Substitutions in a helical minibinder against TerB

The starting design is a 70-residue minibinder that lays two of its three helices against a mostly helical face of the tellurite resistance protein TerB from Methyloligella.

Target sequence, possibly a single domain: MRSTEIEMTDTAFTLGSEWILKTMVAMAKADGDLDRDEVDLIQRLYRDHAKEDVETDEIERIAEDDIRSDFYASLAQAGKRLDEHSKEEIVRCAYLVLLADGEIAGAERKTLQEIAAALKIPEIHFGAILEDLSIWMAAQRAAGKAAI

Starting design: PLTLNDYYFEFFEFVVRGGDEDFEEFFKHLPFFGRFERALEERLKTVKDPEDRRYLERFLSLFRALRRRQ

Structure prediction before any mutation:
């Protein structure tokens, strides 16, 4: 990997952290209002990725103010500057939020598909991301472990 | 009209929620999944990207393994 790519990856990582958070909030809201378990999950996933905490007030602000009819257009614009790893992490974190409910609603499926489309993730690659996480989740459940 | 993404959700929801305990539900959807298998096979004939080919072959292998659990 070249040094130039590493430097651009650092910049994309900061933008990636922003959109990971915004996307997880959008996913959690897709089927209703945020509850405490969803906020706690978003905080855990964000800390794992960004190595920084995010406060409940910031998550609630995003849910009320920054998630609007232009969400997908803004995500598509950000996608032009994101590296492939960051795009994949956005989809992975969004899918983890979806799976944590234990039920997959049609609104959540559509939201995740639209996120992937806005990021220009090829359909086959999107399927591979879902496959890897779905198999991992099934293995955790069969072993009696909490997956997230 | 269904896309591959629509098929992915139906299929992977089955994988996540416990296909082992619900083979009757899997059997009800088997003709639908037969169309999915054929769609993957047709896509595999035309795919040019080696990484996409690897992903498609992996999907087919998993799907066929699950069908054989009948």
């Amino acid at each position: 990997m070249r040094s130039t790519e590493i430097e651009m990856t650092d910049t994309a990582f900061t933008l990636g952290s922003e959109w990971i958070l915004k996307t997880m909030v959008a996913m959690a809201k897709a089927d209703g209002d945020l509850d405490r378990d969803e906020v706690d999950l978003i905080q855990r996933l964000y800390r794992d990725h960004a190595k920084e905490d995010v406060e409940t007030d910031e998550i609630e602000r995003i849910a009320e103010d920054d998630i609007r009819s232009d969400f997908y257009a803004s995500l598509a614009q950000a996608g032009k500057r994101l590296d492939e790893h960051s795009k994949e992490e956005i989809v992975r974190c969004a899918y983890l939020v979806l799976l944590a409910d234990g039920e997959i609603a049609g609104a959540e499926r559509k939201t995740l598909q639209e996120i992937a489309a806005a990021l220009k993730i090829p359909e086959i690659h999107f399927g591979a991301i879902l496959e890897d996480l779905s198999i991992w989740m099934a293995a955790q459940r069969a072993a009696g472990k909490a997956a997230i | 009209p269904l896309t591959l993404n629509d098929y992915y959700f139906e299929f992977f929801e089955f994988v996540v929620r416990g296909g082992d305990e619900d083979f009757e539900e899997f059997f009800k959807h088997l003709p639908f999944f037969g169309r999915f298998e054929r769609a993957l096979e047709e896509r595999l004939k035309t795919v040019k990207d080696p990484e996409d080919r690897r992903y498609l072959e992996r999907f087919l292998s998993l799907f066929r393994a699950l069908r054989r659990r009948q």

All structures and outcomes here are computed predictions, and none comes from an assay. Residues numbered up to 70 are the binder's, and higher numbers are the target's.

Along helix 1, Leu4, Asn5 and Tyr8 gather around target Glu123, Phe9 lies against Arg109, Leu112, Gln113, Phe126 and Leu130, and Phe12 covers Leu130, Glu131 and Ser134. Glu10 and Glu13 both pair with Arg109. Helix 3 follows the target from Ile124 to Asp132, while helix 2 reaches Glu123 and Ile124 through Arg43. Each mutant is made from and compared with the current lead, initially this design.

1. Val15→Ile with Arg17→Ser, both in helix 1, ranks better. Ile15 grazes target Ala138 and Arg141, where valine grazed Ser134, Ile135 and Ala138. Ser17 gives up arginine's hydrogen bond to the Gly102 backbone and only brushes Arg141. These contacts do not explain the gain, though removing a positive charge near Arg141 may help. Both substitutions enter the current lead.

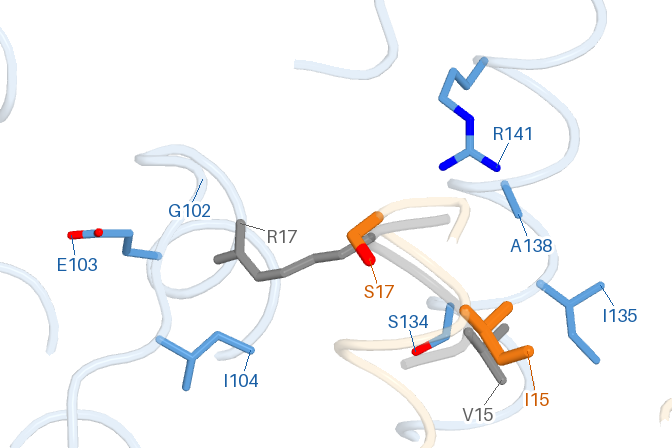
Val15→Ile and Arg17→Ser near target Gly102, Ala138 and Arg141, with old side chains gray, new ones orange and target residues blue. Dashes in these pictures mark polar contacts in a single prediction; some don't hold up in repeat predictions, and the text doesn't count them.

2. Glu13→Ala, Val16→Ala and Phe59→Tyr together come out behind in the prediction. In helix 1, Ala13 still touches target Ile104 but cannot pair with Arg109, and Ala16 loses Leu99 and the backbone hydrogen bond to Arg141. On helix 3, Tyr59 adds hydrogen bonds to the backbone of Ile124 and Ala128, while Arg58 loses its salt bridge to Asp132. The lost charge pairs plausibly outweigh the new bonds, and the mutant is dropped.

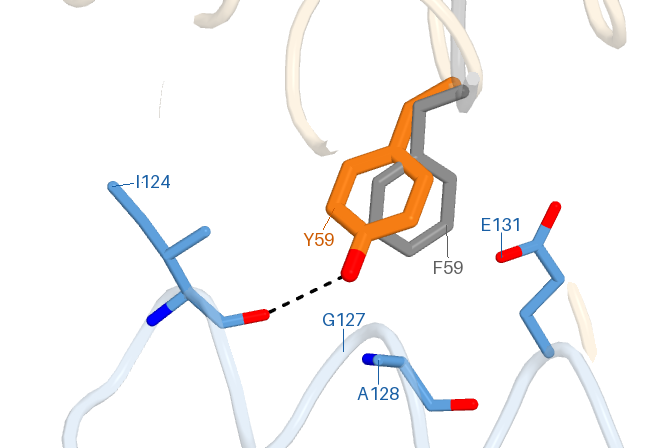
Phe59→Tyr beside target Ile124, Gly127, Ala128 and Glu131.

3. With Leu4→Tyr and Phe59→Leu, the predicted effect is strongly negative. No reliable placement of the binder emerges. In the current lead, Leu4 meets target Glu123 at the start of helix 1, and Phe59 covers Gly127, Ala128 and Glu131. Tyrosine may crowd the first site, or leucine may fit the second less well than a flat ring. Neither is kept.

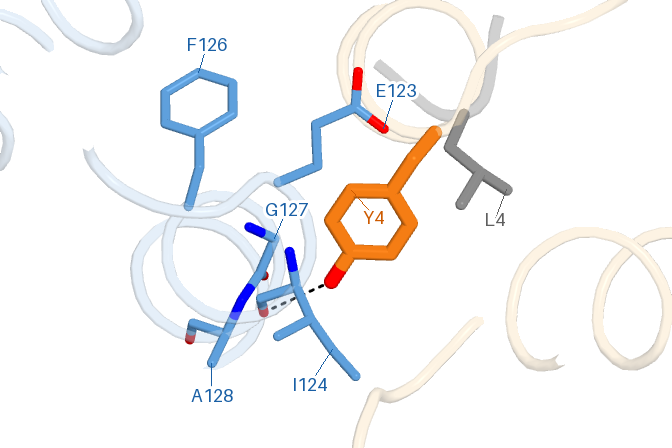
Leu4→Tyr near target Glu123, Ile124 and Phe126.

4. Phe9→Val with Leu56→Phe ranks far worse and is discarded. The modelled complex is too uncertain for its contacts to be read. Valine is probably too short to fill the space Phe9 occupies among target Leu112, Phe126 and Leu130, although a bulkier residue 56 could also disturb helix 3 where it rests on Ile124.

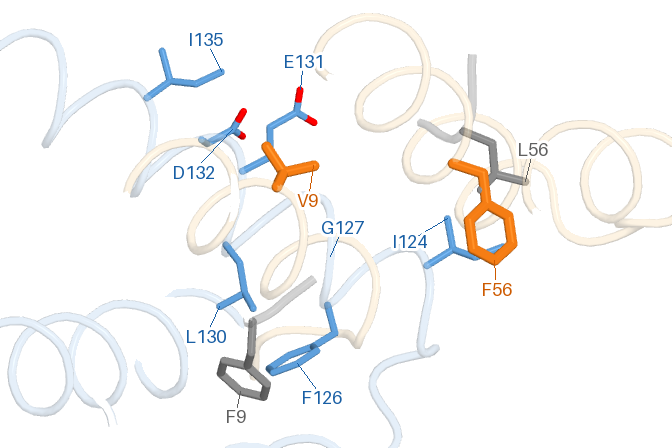
Phe9→Val and Leu56→Phe overlaid on the current lead's pose, with target Ile124, Phe126 and Leu130.

5. The mutant carrying Thr3→Ala and Phe9→Trp is predicted to bind much worse. Its position on the target is unresolved. Thr3, in the loop before helix 1, only skims Glu123, so suspicion falls on tryptophan, which may be too large for the Phe9 site. Losing a threonine that could cap the helix may also matter. The current lead stands.

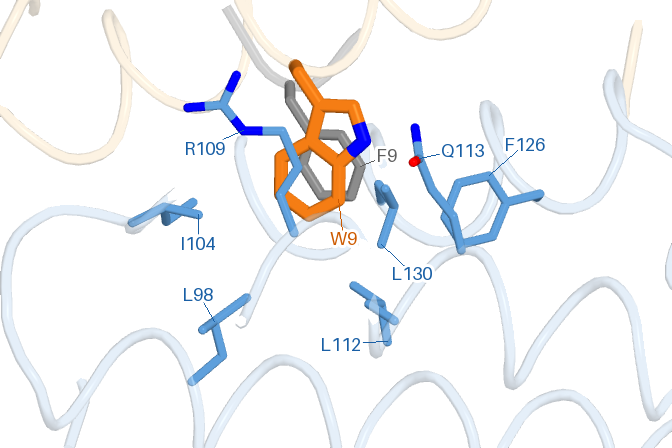
Phe9→Trp among target Arg109, Leu112, Phe126 and Leu130.

6. Leu62→Thr, alone on helix 3, comes out far ahead in the prediction. Leucine rested against target Glu131, whereas threonine hydrogen-bonds to it. A small hydroxyl side chain is likely a better neighbor for a carboxylate than a hydrocarbon is. In helix 1, Tyr8 gains contact with Phe126 and a hydrogen bond to the Glu123 backbone, while Asn5 loses its backbone bond to that residue. Thr62 joins the current lead.

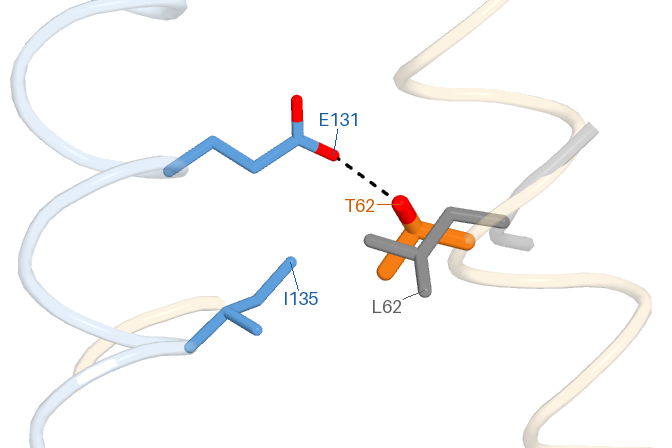
Leu62→Thr beside target Glu131 and Ile135.

7. For Pro1→Ser, Tyr8→Met and Val16→Ala, the predicted effect is positive. Residue 1 has no lasting target contact in either form. Met8 keeps only Gly127, giving up tyrosine's contacts with Glu123 and Phe126. Ala16 retains valine's contacts with Leu99, Ser134 and Met137 and the backbone bond to Arg141. Phe12 gains Gly127 and a backbone bond to Ser134, so slimmer side chains may let helix 1 settle closer there. All three are carried forward, with their separate contributions unknown.

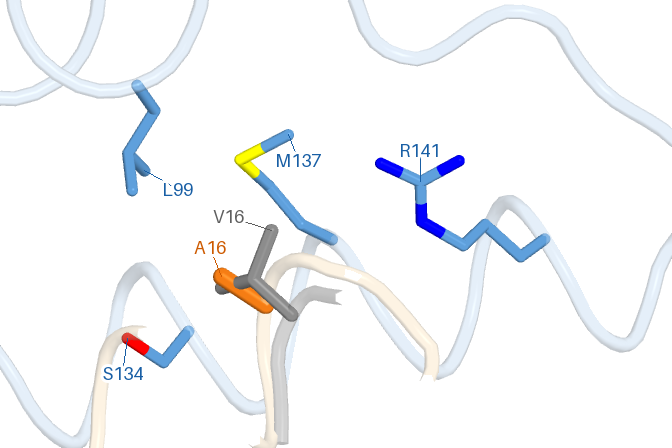
Val16→Ala among target Leu99, Ser134, Met137 and Arg141.

8. Glu10→Asp with Arg58→Gln ranks worse. The shorter Asp10 still pairs with target Arg109 but no longer lies along it. Arg58 on helix 3 formed salt bridges with Glu131 and Asp132 and bonded to the Ala128 backbone, whereas neutral glutamine keeps just a hydrogen bond to Glu131. Leaving that acidic patch without a counter-charge is the likelier cost. Both are rejected.

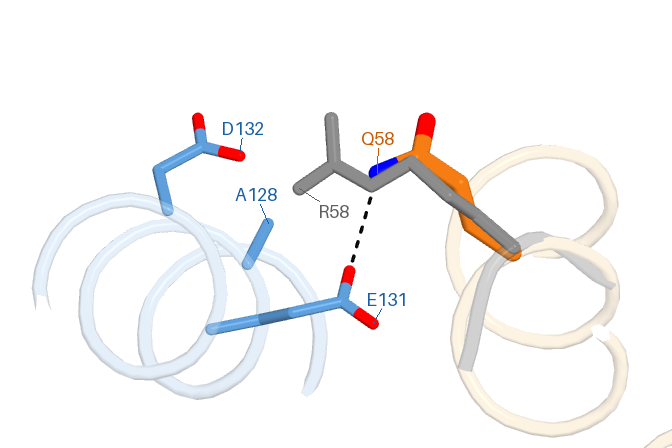
Arg58→Gln facing target Ala128, Glu131 and Asp132.

9. Leu4→Lys and Asp52→Glu fall far behind in the prediction and are not adopted. There is no trustworthy pose to inspect. Leu4 packed against target Glu123, and Asp52 against Ile124 from helix 3. Lysine might seem a natural partner for Glu123, but leucine may matter more for nonpolar packing, either there or within the binder.

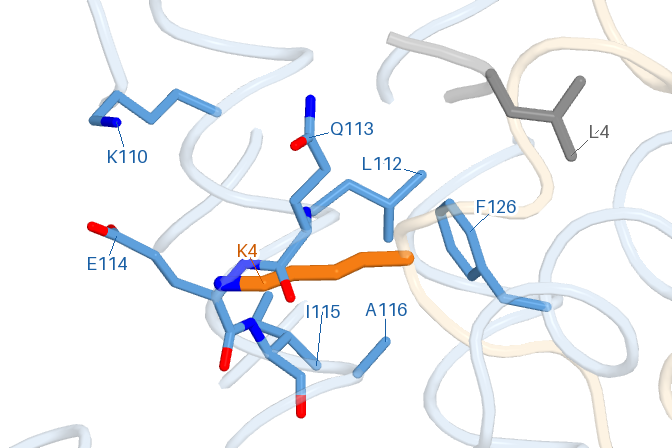
Leu4→Lys overlaid on the current lead's pose, with target Leu112, Gln113 and Phe126.

10. Phe9→Glu with Ser17→Trp has a large negative predicted effect. The binder finds no dependable position. Although target Arg109 is close, glutamate would put a charge against the nonpolar Leu112, Phe126 and Leu130, which is probably costly. Tryptophan also adds bulk where serine scarcely reached Arg141. The current lead is unchanged.

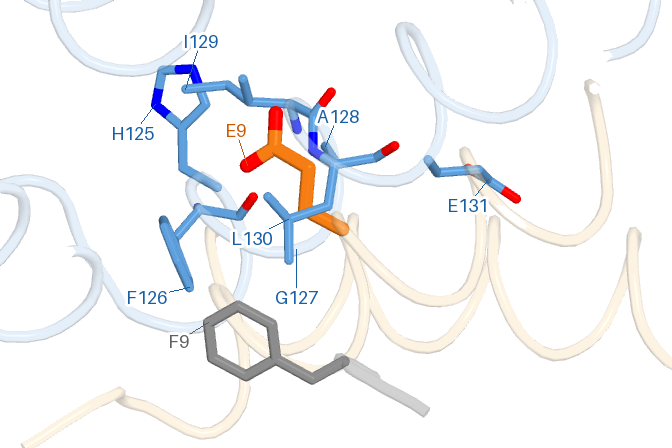
Phe9→Glu overlaid on the current lead's pose, with target Phe126, Gly127 and Leu130.

11. Asp20→Glu, Asp52→Glu and Tyr55→Glu rank about level with the current lead, which is retained. Loop residue 20 still just grazes target Ala138, and residue 52 still meets Ile124. On helix 3, Glu55 loses tyrosine's contact with Ile124 but stays on His125 and Ala128 and hydrogen-bonds to His125, perhaps an even trade. Since Glu52 is tolerated here, Lys4 becomes the likelier cause of the drop in mutant 9.

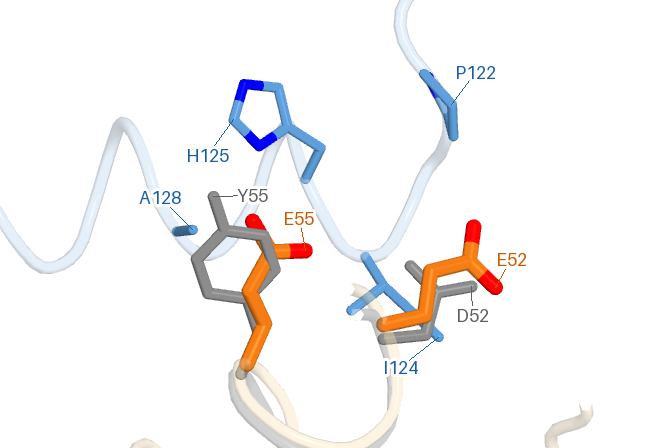
Tyr55→Glu and Asp52→Glu near target Ile124, His125 and Ala128.

12. Phe9→Leu by itself is predicted to bind far worse. Leucine keeps most of the ring's neighbors and adds target Tyr95, but no longer reaches Leu112. Glu10 loses its salt bridge with Arg109 and Met8 leaves Gly127, and new hydrogen bonds from Asn5 and Asp6 evidently do not compensate. The site appears to need phenylalanine's shape as well as its hydrophobicity, consistent with the valine, tryptophan and glutamate mutants. Phe9 stays.

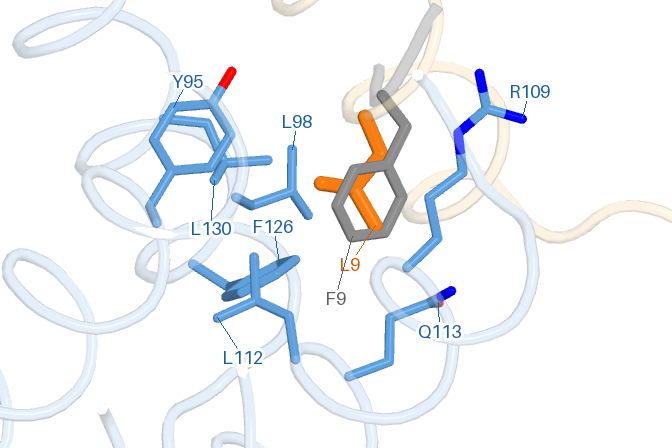
Phe9→Leu among target Tyr95, Arg109, Leu112, Phe126 and Leu130.

13. Asn5→Phe with Ile15→Met, both in helix 1, ranks much worse. Phe5 extends asparagine's contact with target Gln113 to Glu123 and Phe126, and Met15 exchanges packing on Ser134 for a backbone bond to Arg141. Meanwhile Phe9 loses Gln113, and Phe12 loses Gly127 and its bond to Ser134. The new contacts may come at the price of unseating these central rings. The mutant is set aside.

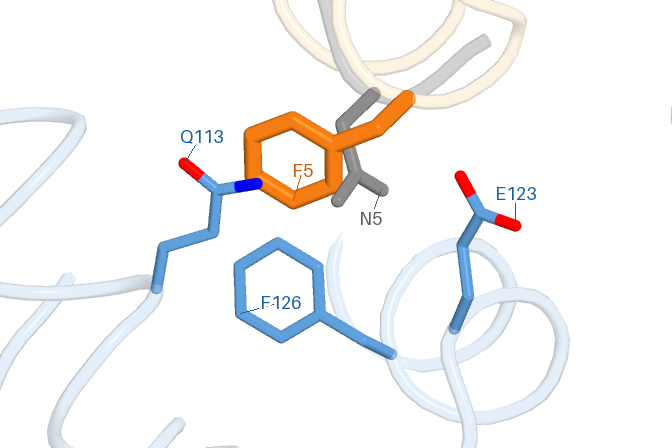
Asn5→Phe beside target Gln113, Glu123 and Phe126.

14. The predicted effect of Ala16→Glu with Glu21→Ser is negative. Glu16 keeps alanine's contacts and adds a salt bridge to target Arg141, while loop residue 21 loses a faint touch on Ala142. Glu10, Glu13 and Ile15 each lose some packing. A long, charged side chain beside Leu99 and Met137 may cost more than the salt bridge returns. Neither substitution is taken forward.

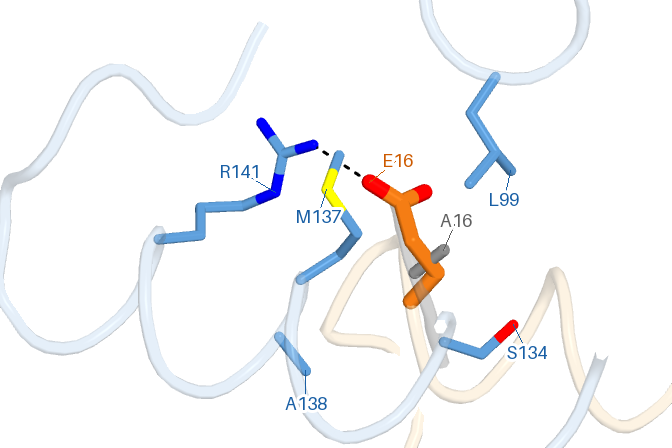
Ala16→Glu near target Leu99, Met137 and Arg141.

15. Ser17→Lys makes little difference to the prediction. Where serine only brushed target Arg141, lysine reaches Leu99 and Ile104 and hydrogen-bonds to the Asp101 backbone. Ordering a flexible side chain at the rim may offset what these contacts offer. The current lead keeps serine.

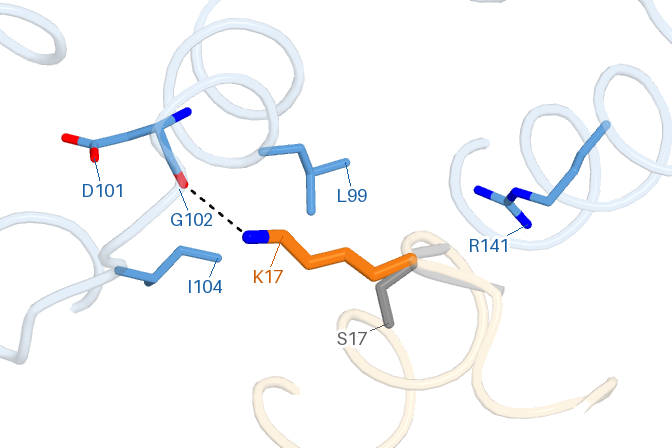
Ser17→Lys near target Leu99, Asp101, Ile104 and Arg141.

16. Arg43→Ile on helix 2 ranks about the same. The salt bridge to target Glu123 disappears, and isoleucine makes no stable contact in its place. Asn5 picks up a hydrogen bond to Glu123, which may compensate, or the bridge may have contributed little. Arg43 is retained.

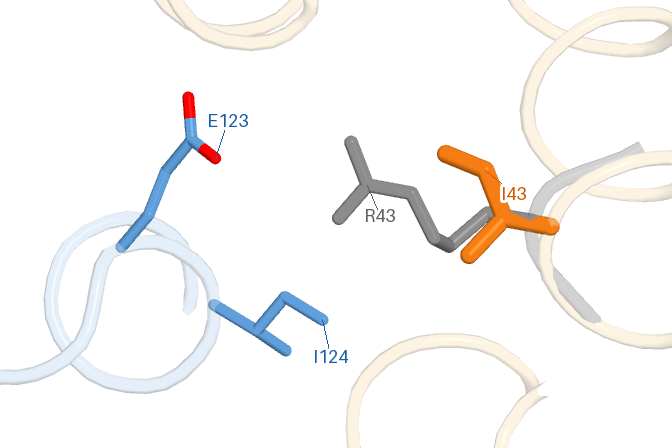
Arg43→Ile near target Glu123 and Ile124.

The best design overall is mutant 7, which carries Pro1→Ser, Tyr8→Met, Val15→Ile, Val16→Ala, Arg17→Ser and Leu62→Thr. It ranks far better than the start, and its interface is predicted with confidence.

Final design: SLTLNDYMFEFFEFIASGGDEDFEEFFKHLPFFGRFERALEERLKTVKDPEDRRYLERFLSTFRALRRRQ

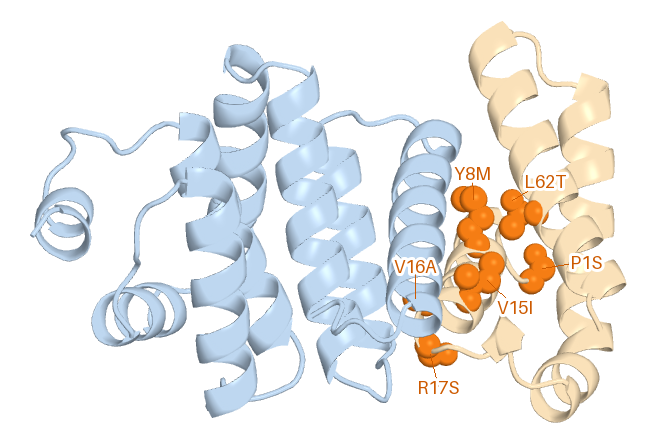
The final complex, with the target pale blue, the binder pale orange and side chains that differ from the start as orange spheres.

Against this face of TerB, the predictions favor phenylalanine at binder position 9, set against target Leu112, Phe126 and Leu130. Even leucine is a poor replacement. Phe12 and Phe59 cover the neighboring surface from Gly127 to Glu131, though neither is tested alone. The clearest gain comes from a small hydrogen-bonding residue, Thr62, facing Glu131. On the evidence of combined substitutions, the predictions also favor Glu10 and Glu13 opposite Arg109, Arg58 opposite Glu131 and Asp132, leucine at position 4, and modest, uncharged side chains at 8 and 16.

Positions 17, 20, 43, 52 and 55 appear to allow some freedom. The changes to avoid are resizing or charging residue 9, removing the charge partners of Arg109 and Asp132, and adding bulk at 5 or 16 for the sake of extra contacts, which here accompanies a loss of packing elsewhere along helix 1.